# Tuning a nanobody against a KTSC domain-containing protein

The target was a KTSC domain-containing protein from Sphingosinithalassobacter, and the binder was a 119-residue nanobody.

Target sequence: MGRLKMPLSLSDIRNVTFYKRIDPQAELLCCEVEMRGRRYFFHERSQIWSRLIRQLETLPGFRRDWRALLAKARGAGRRMVAFERSA

Starting nanobody: QVQLVESGGGLVQAGGSLRLSCAASGITSSIDYMGWYRQAPGKERELVAGIFSEDGTTYYADSVKGRFTISRDNAKNTVYLQMNSLKPEDTAVYYCAARLSSDPYGFYWGQGTQVTVSS

Folding the sequences together gives this model.
Amino acid sequence: MGRLKMPLSLSDIRNVTFYKRIDPQAELLCCEVEMRGRRYFFHERSQIWSRLIRQLETLPGFRRDWRALLAKARGAGRRMVAFERSA
Amino acid sequence: QVQLVESGGGLVQAGGSLRLSCAASGITSSIDYMGWYRQAPGKERELVAGIFSEDGTTYYADSVKGRFTISRDNAKNTVYLQMNSLKPEDTAVYYCAARLSSDPYGFYWGQGTQVTVSS
Repeated sequence: MGRLKMPLSLSDIRNVTFYKRIDPQAELLCCEVEMRGRRYFFHERSQIWSRLIRQLETLPGFRRDWRALLAKARGAGRRMVAFERSA
Repeated sequence: QVQLVESGGGLVQAGGSLRLSCAASGITSSIDYMGWYRQAPGKERELVAGIFSEDGTTYYADSVKGRFTISRDNAKNTVYLQMNSLKPEDTAVYYCAARLSSDPYGFYWGQGTQVTVSS
């Protein structure tokens, strides 16, 4: 199930990755959150998008400039890891 | 230069209370977020509580919900953490963090204040 209740359990988050998905007409900003061994997917048109981003920004080491970094990303998938928890 | 100074840490018995304060100085733009983080030996620094300037929205770690309260005084660029029903597991160095609206990168951090909860 890709739906999460807000607010997230931030201590369970292992990875946050941003990417762009091609819709028929335009690129769509998306976010993948890994927690408790599962991956959850969100896109910028979601009702919770703004709250999700604000909550993620409280994680130590989260890349606040992820939009600019994603715009520079190269390679397949055009992904930008904004947060990754140490093992 | 931006400086964050924590105070209010110390030794307290389990079940007790402490109030932490963090004052920011050298601020050249608005602070859009302030938060408290903690780090115990051998553990990662983790969010305890945070507060956003725009609407006062707060976030708390699950382990402290109902026991800790973050608040702020915008006129003084100061944030507080009221810590009630303290447990030995709350023992850590507590750090204040602030994010400026003009700085797209990271947090400014204080030096930390030790909180030790004895059983």

Residues are numbered sequentially along each chain, not by an antibody scheme. Every structure and binding outcome here was computed, and none was measured in an assay.

The site combined a helical stretch of the target, including Arg54, Gln55, Glu57 and Thr58, with loop residues such as Pro7, Pro60 and Arg64. The binder's Tyr33, Phe52 and Phe107 gathered around target Thr58, while its Asp32, Asp55 and Arg99 formed salt bridges with target Arg64, Arg54 and Glu57, respectively. Each mutant was built on the best design so far, called the parent, and compared with it.

## Y59M

With Y59M, the predicted result was an improvement in binding. In the binder's CDR2, Tyr59 had rested against target Pro7 and Gln55. Methionine kept the Gln55 contact and exchanged Pro7 for Leu10, perhaps because a flexible, nonpolar chain fits against leucine more easily than a rigid ring. This mutant became the parent.

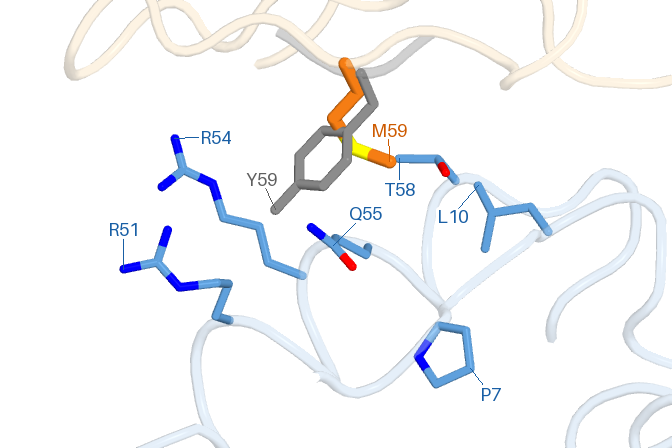
Y59M beside target Pro7, Leu10 and Gln55, with the old side chain gray, the new one orange and target residues blue. Only one of the repeated predictions is pictured each time, with dashes for its possible hydrogen bonds; only those that persist from model to model count as bonds in the text.

## F107E

Applied to this binder, F107E was predicted to be highly detrimental. Phe107 in CDR3 had packed against target Thr58, but the glutamate mutant had no reliable bound structure. Putting a charge where a nonpolar ring had covered the helix was probably costly, and the parent was kept.

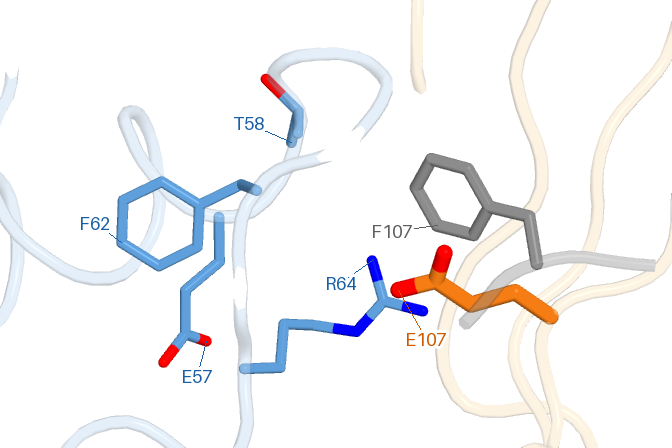
F107E overlaid on the parent's pose, near target Glu57, Thr58 and Arg64.

## F52Q + G106Q

The F52Q + G106Q mutant was expected to bind far more loosely than the parent. The binder's Phe52, in CDR2, had lain against target Arg54 and Thr58, and the backbone of its Gly106, in CDR3, had hydrogen-bonded to target Arg64. No convincing complex emerged. Lost ring packing or a less flexible CDR3 could have been responsible, and both mutations were dropped.

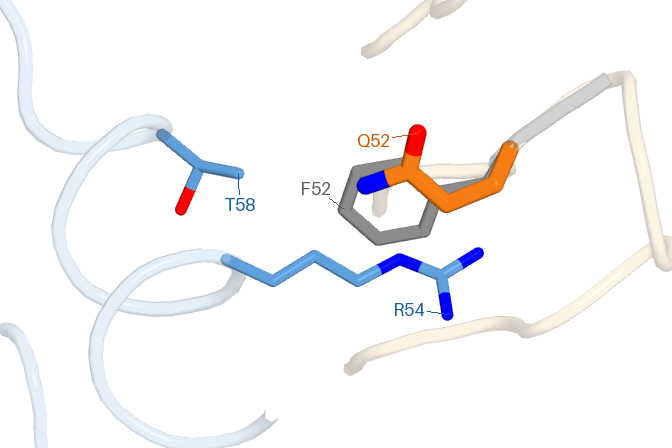
F52Q overlaid on the parent's pose, beside target Arg54 and Thr58.

## Y33Q + D55Y

Taking on Y33Q + D55Y brought a large predicted loss of binding. The pair removed a CDR1 ring that touched target Thr58 and a CDR2 charge that paired with target Arg54. The mutant could not be placed with confidence and was discarded, leaving it unclear which loss mattered more.

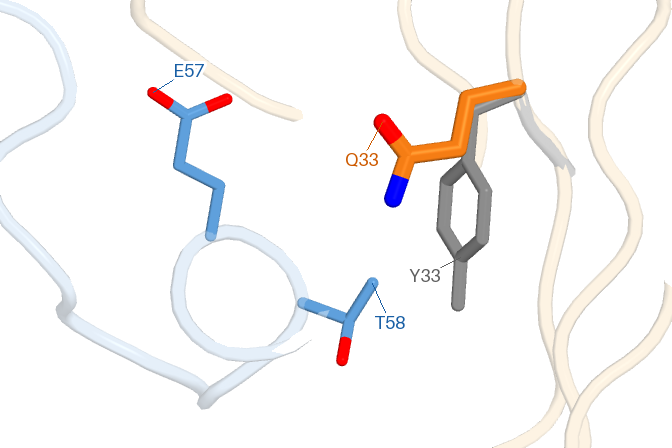
Y33Q overlaid on the parent's pose, near target Glu57 and Thr58.

## D55L + Y105D

D55L + Y105D was predicted to be very harmful to binding, and the parent stayed. Leucine could not replace the salt bridge from binder Asp55 to target Arg54. In CDR3, Tyr105 had leaned on target Asp65, which an aspartate might repel. With two changes and no dependable model of the complex, neither could be blamed alone.

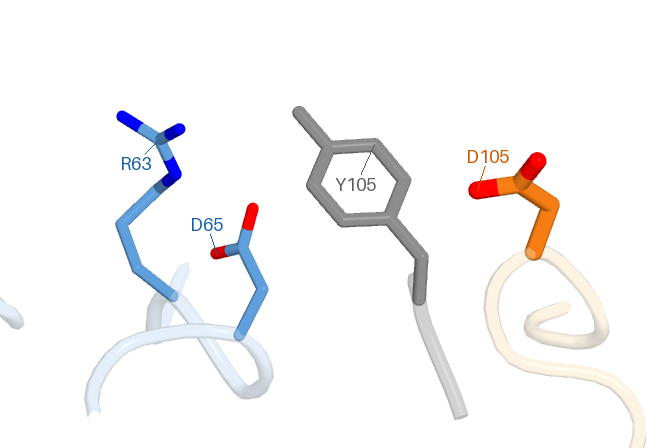
Y105D overlaid on the parent's pose, near target Arg63 and Asp65.

## F52Q + M59L

In the calculations, F52Q + M59L bound much more weakly, with no settled position on the target. The binder gave up its ring against target Arg54 and Thr58, and its methionine against target Leu10 and Gln55. Two poor mutants now shared F52Q, which cast suspicion on glutamine there without isolating its effect. Neither mutation was retained.

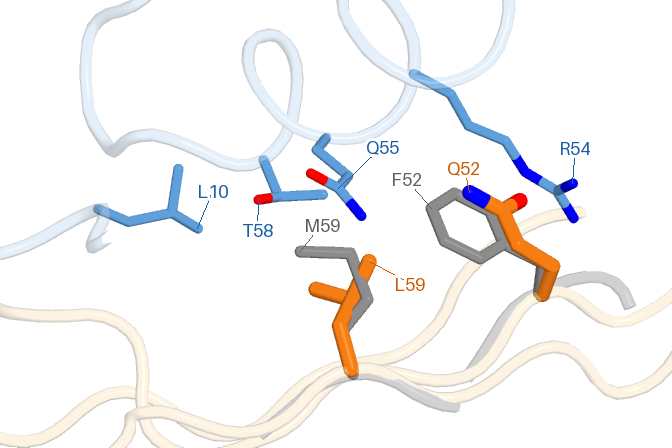
F52Q + M59L overlaid on the parent's pose, with target Leu10, Arg54, Gln55 and Thr58.

## F107N

Introducing F107N led to a steep fall in predicted binding. The binder again lost its ring against target Thr58 and had no credible docked arrangement. Because asparagine is neutral, charge alone seemed not to explain the trouble at this position; a short, polar side chain probably could not supply the packing. The parent stood.

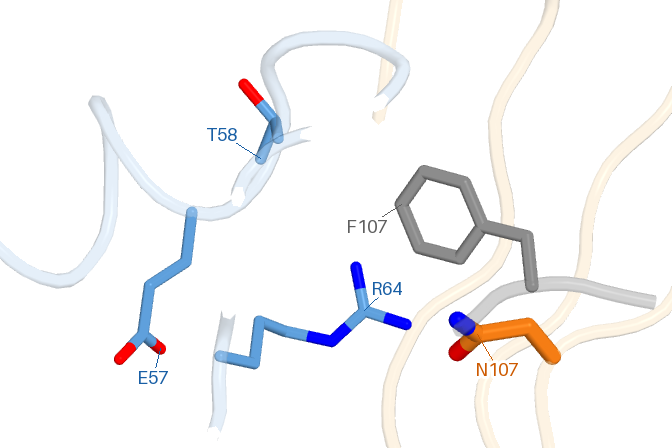
F107N overlaid on the parent's pose, near target Glu57, Thr58 and Arg64.

## T28I + F107M

T28I + F107M was predicted to be detrimental, though less severely than F107E or F107N. Position 28 in CDR1 made no lasting target contact with either side chain. The binder's Met107 still packed against target Thr58, and its Met59 now reached that residue too. These contacts did not explain the decline, and the pair was set aside.

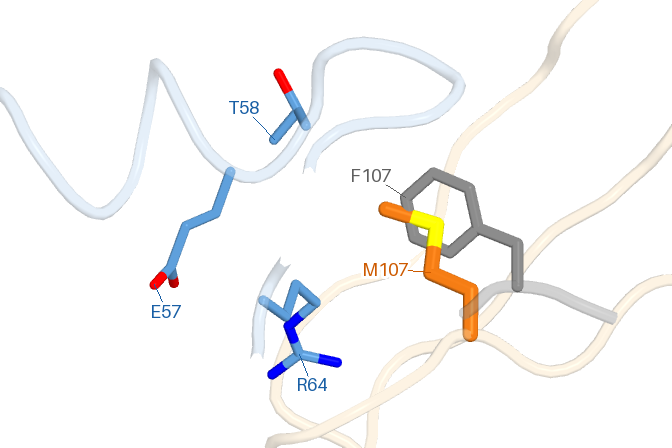
F107M beside target Glu57, Thr58 and Arg64.

## T57E

The T57E mutant was expected to bind more tightly and became the parent. Thr57 in the binder's CDR2 had only grazed target Arg54, whereas the longer, negatively charged glutamate formed salt bridges with target Arg51 and Arg54. Nearby, binder Glu54 also paired with target Arg54, and binder Phe52 gained contact with target Gln55.

There were apparent costs in the framework: binder Glu44 lost its salt bridge to target Arg85, and binder Asp62 came close to the like-charged target Asp12. Better charge matching along the helix seemingly outweighed them.

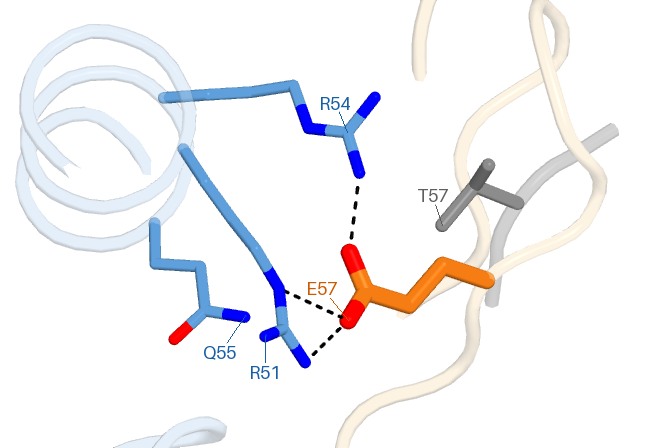
T57E beside target Arg51, Arg54 and Gln55.

## R99D

With R99D, the predicted result was a severe loss of binding. Arg99 in CDR3 had formed a salt bridge with target Glu57 while lying against the like-charged target Arg64. Aspartate might have suited that arginine, but it would also have set a negative charge near the target's glutamate. No trustworthy complex was found, and Arg99 stayed.

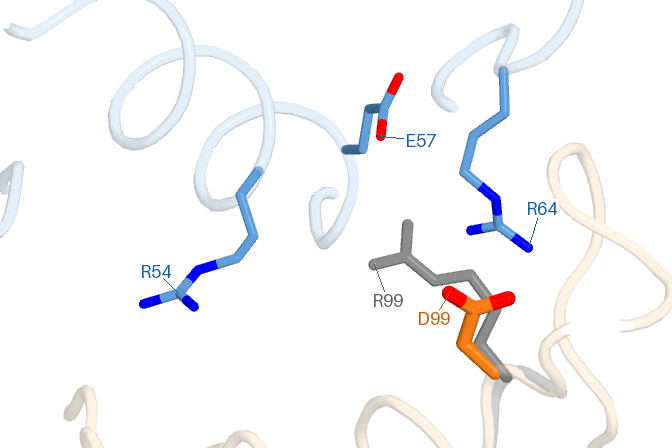
R99D overlaid on the parent's pose, near target Arg54, Glu57 and Arg64.

## Y33W + Y105D

Applied together, Y33W + Y105D were predicted to be beneficial, and both were carried forward. Binder Trp33 packed on target Thr58 as tyrosine had, possibly helped by its broader ring. Binder Tyr105 had rested on target Arg64 and Asp65, which Asp105 only brushed. Neither mutation could take sole credit, but Y105D was evidently tolerable here, making D55L the likelier culprit in their earlier pairing on a different parent.

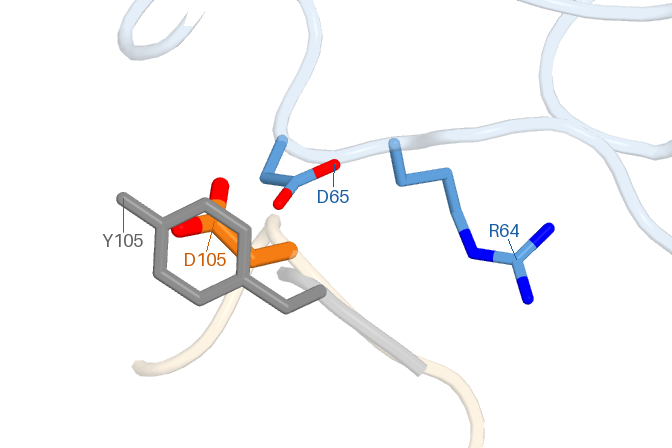
Y105D beside target Arg64 and Asp65.

## R99Q

The R99Q mutant was expected to bind far more loosely and was rejected. Glutamine removed the charge that paired binder Arg99 with target Glu57, and the binding mode became uncertain. Since a neutral replacement fared badly as well as an acidic one, the salt bridge itself appeared to matter.

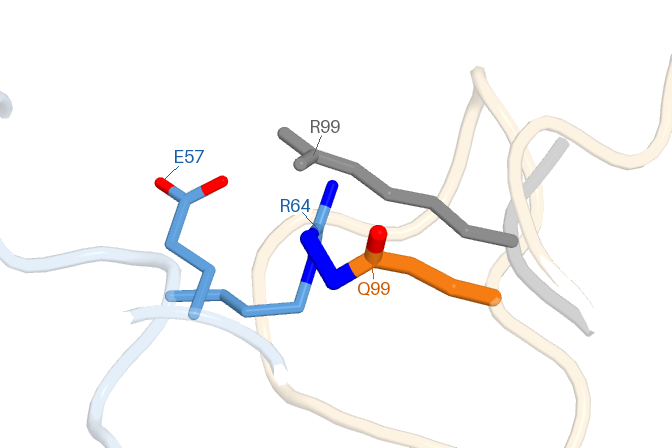
R99Q near target Glu57 and Arg64.

## F107I

Taking on F107I caused a large drop in computed binding. In this parent, binder Phe107 touched target Thr58 and Arg64, but the isoleucine mutant could not be docked with assurance. Being nonpolar was apparently not enough: isoleucine branches near the backbone and lacks the reach of phenylalanine or methionine. The parent was unchanged.

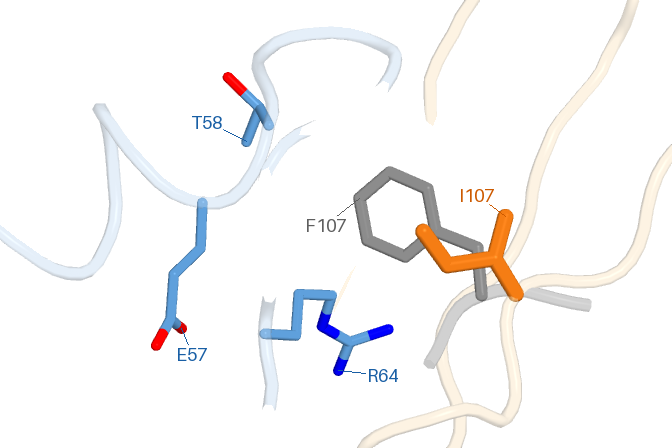
F107I near target Glu57, Thr58 and Arg64.

## F52W + F107N

F52W + F107N was predicted to be strongly unfavorable, giving no well-defined complex, and was dropped. Binder Phe52 had covered target Arg54, Gln55 and Thr58, while binder Phe107 met target Thr58 and Arg64. Tryptophan might have crowded the helix, but F107N had already done badly alone, so this mutant said little about position 52.

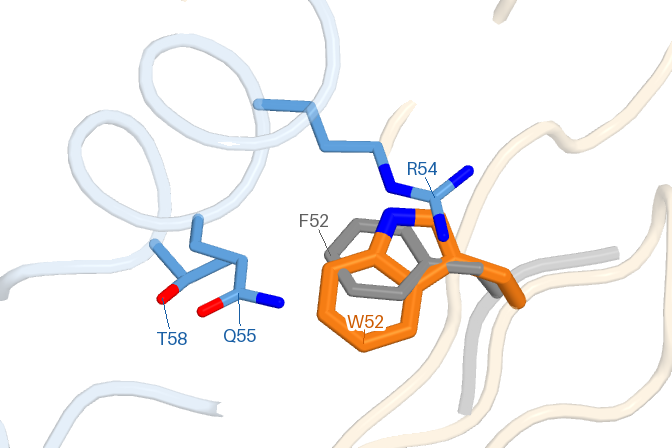
F52W overlaid on the parent's pose, beside target Arg54, Gln55 and Thr58.

## E57Q

The E57Q mutant bound much more weakly in the modelling, and its placement was unreliable. The binder's Glu57 had made salt bridges with target Arg51 and Arg54 and a hydrogen bond to target Gln55. Glutamine has nearly the same shape and can still hydrogen-bond, so the missing negative charge was the likely cause. Glutamate was retained.

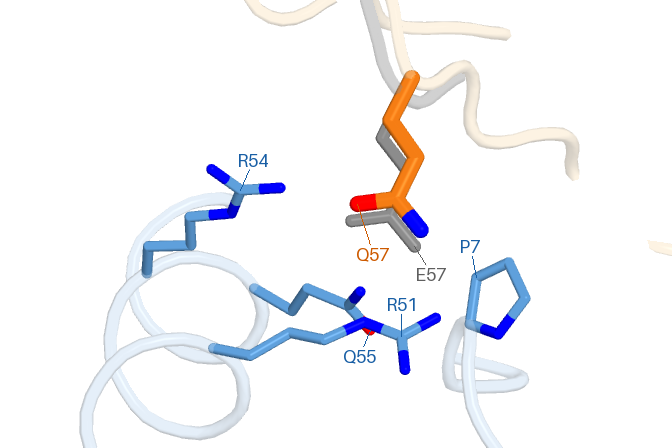
E57Q overlaid on the parent's pose, near target Arg51, Arg54 and Gln55.

## G106F + F107M

With G106F + F107M, the predicted result was improved binding, and the pair was adopted. Binder position 106 made only glancing contact with target Arg64 before and after, while Met107 kept the Arg64 packing of Phe107 but lost Thr58. The contacts offered no clear reason for the gain. F107M had been part of a weaker mutant earlier, so its effect may have depended on its neighbors in CDR3.

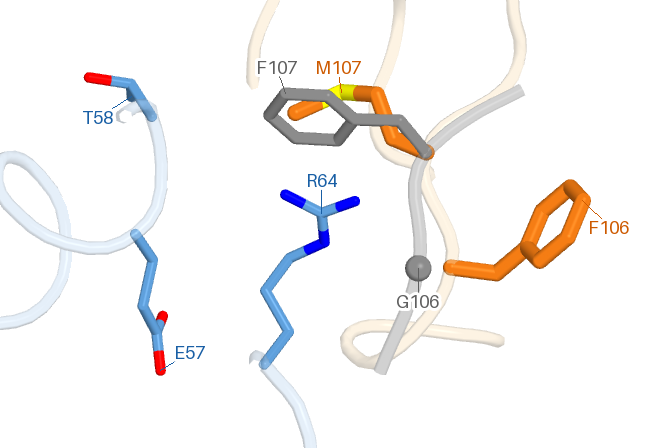
G106F + F107M near target Glu57, Thr58 and Arg64.

## What the predictions favor at this site

The best design carried Y33W + T57E + Y59M + Y105D + G106F + F107M. It had a confidently modelled interface and was predicted to bind far better than the starting nanobody.

Final nanobody: QVQLVESGGGLVQAGGSLRLSCAASGITSSIDWMGWYRQAPGKERELVAGIFSEDGETMYADSVKGRFTISRDNAKNTVYLQMNSLKPEDTAVYYCAARLSSDPDFMYWGQGTQVTVSS

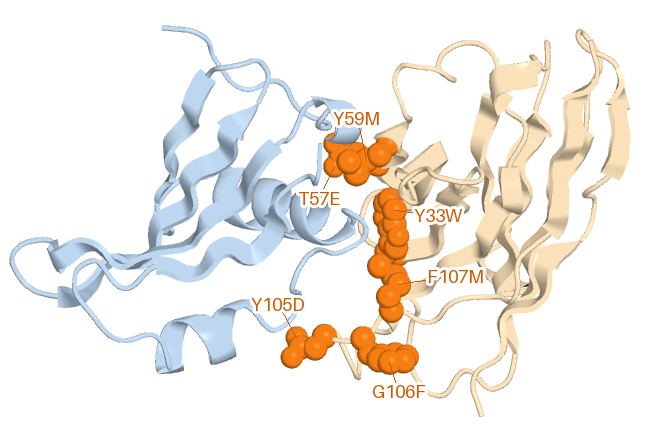
The final complex, with the target pale blue, the binder pale orange and side chains that differ from the start as orange spheres.

The predictions favor matching the charges on the target's helix. Its Arg51 and Arg54 call for an acidic CDR2, most clearly glutamate at binder position 57, supported by Glu54 and Asp55. The target's own Glu57 calls for arginine at binder position 99.

Around these pairs, the models favor nonpolar packing: aromatic rings at binder positions 33 and 52 against target Thr58, and methionine at 59 against target Leu8, Leu10 and Gln55. Binder position 107 suits phenylalanine, or methionine alongside Phe106, next to target Arg64. The framework also takes part, with Tyr37 and Arg45 against target Pro60, Leu47 against target Leu10, and Glu44 and Asp62 hydrogen-bonding to target Ser86 and Ser9, although none of these was varied.

The clearest changes to avoid are neutralizing binder Glu57, neutralizing or reversing binder Arg99, and placing glutamate, asparagine or isoleucine at 107. Replacing binder Phe52 or Asp55, or putting glutamine at 33, also looks unfavorable, though that evidence came only from paired mutations.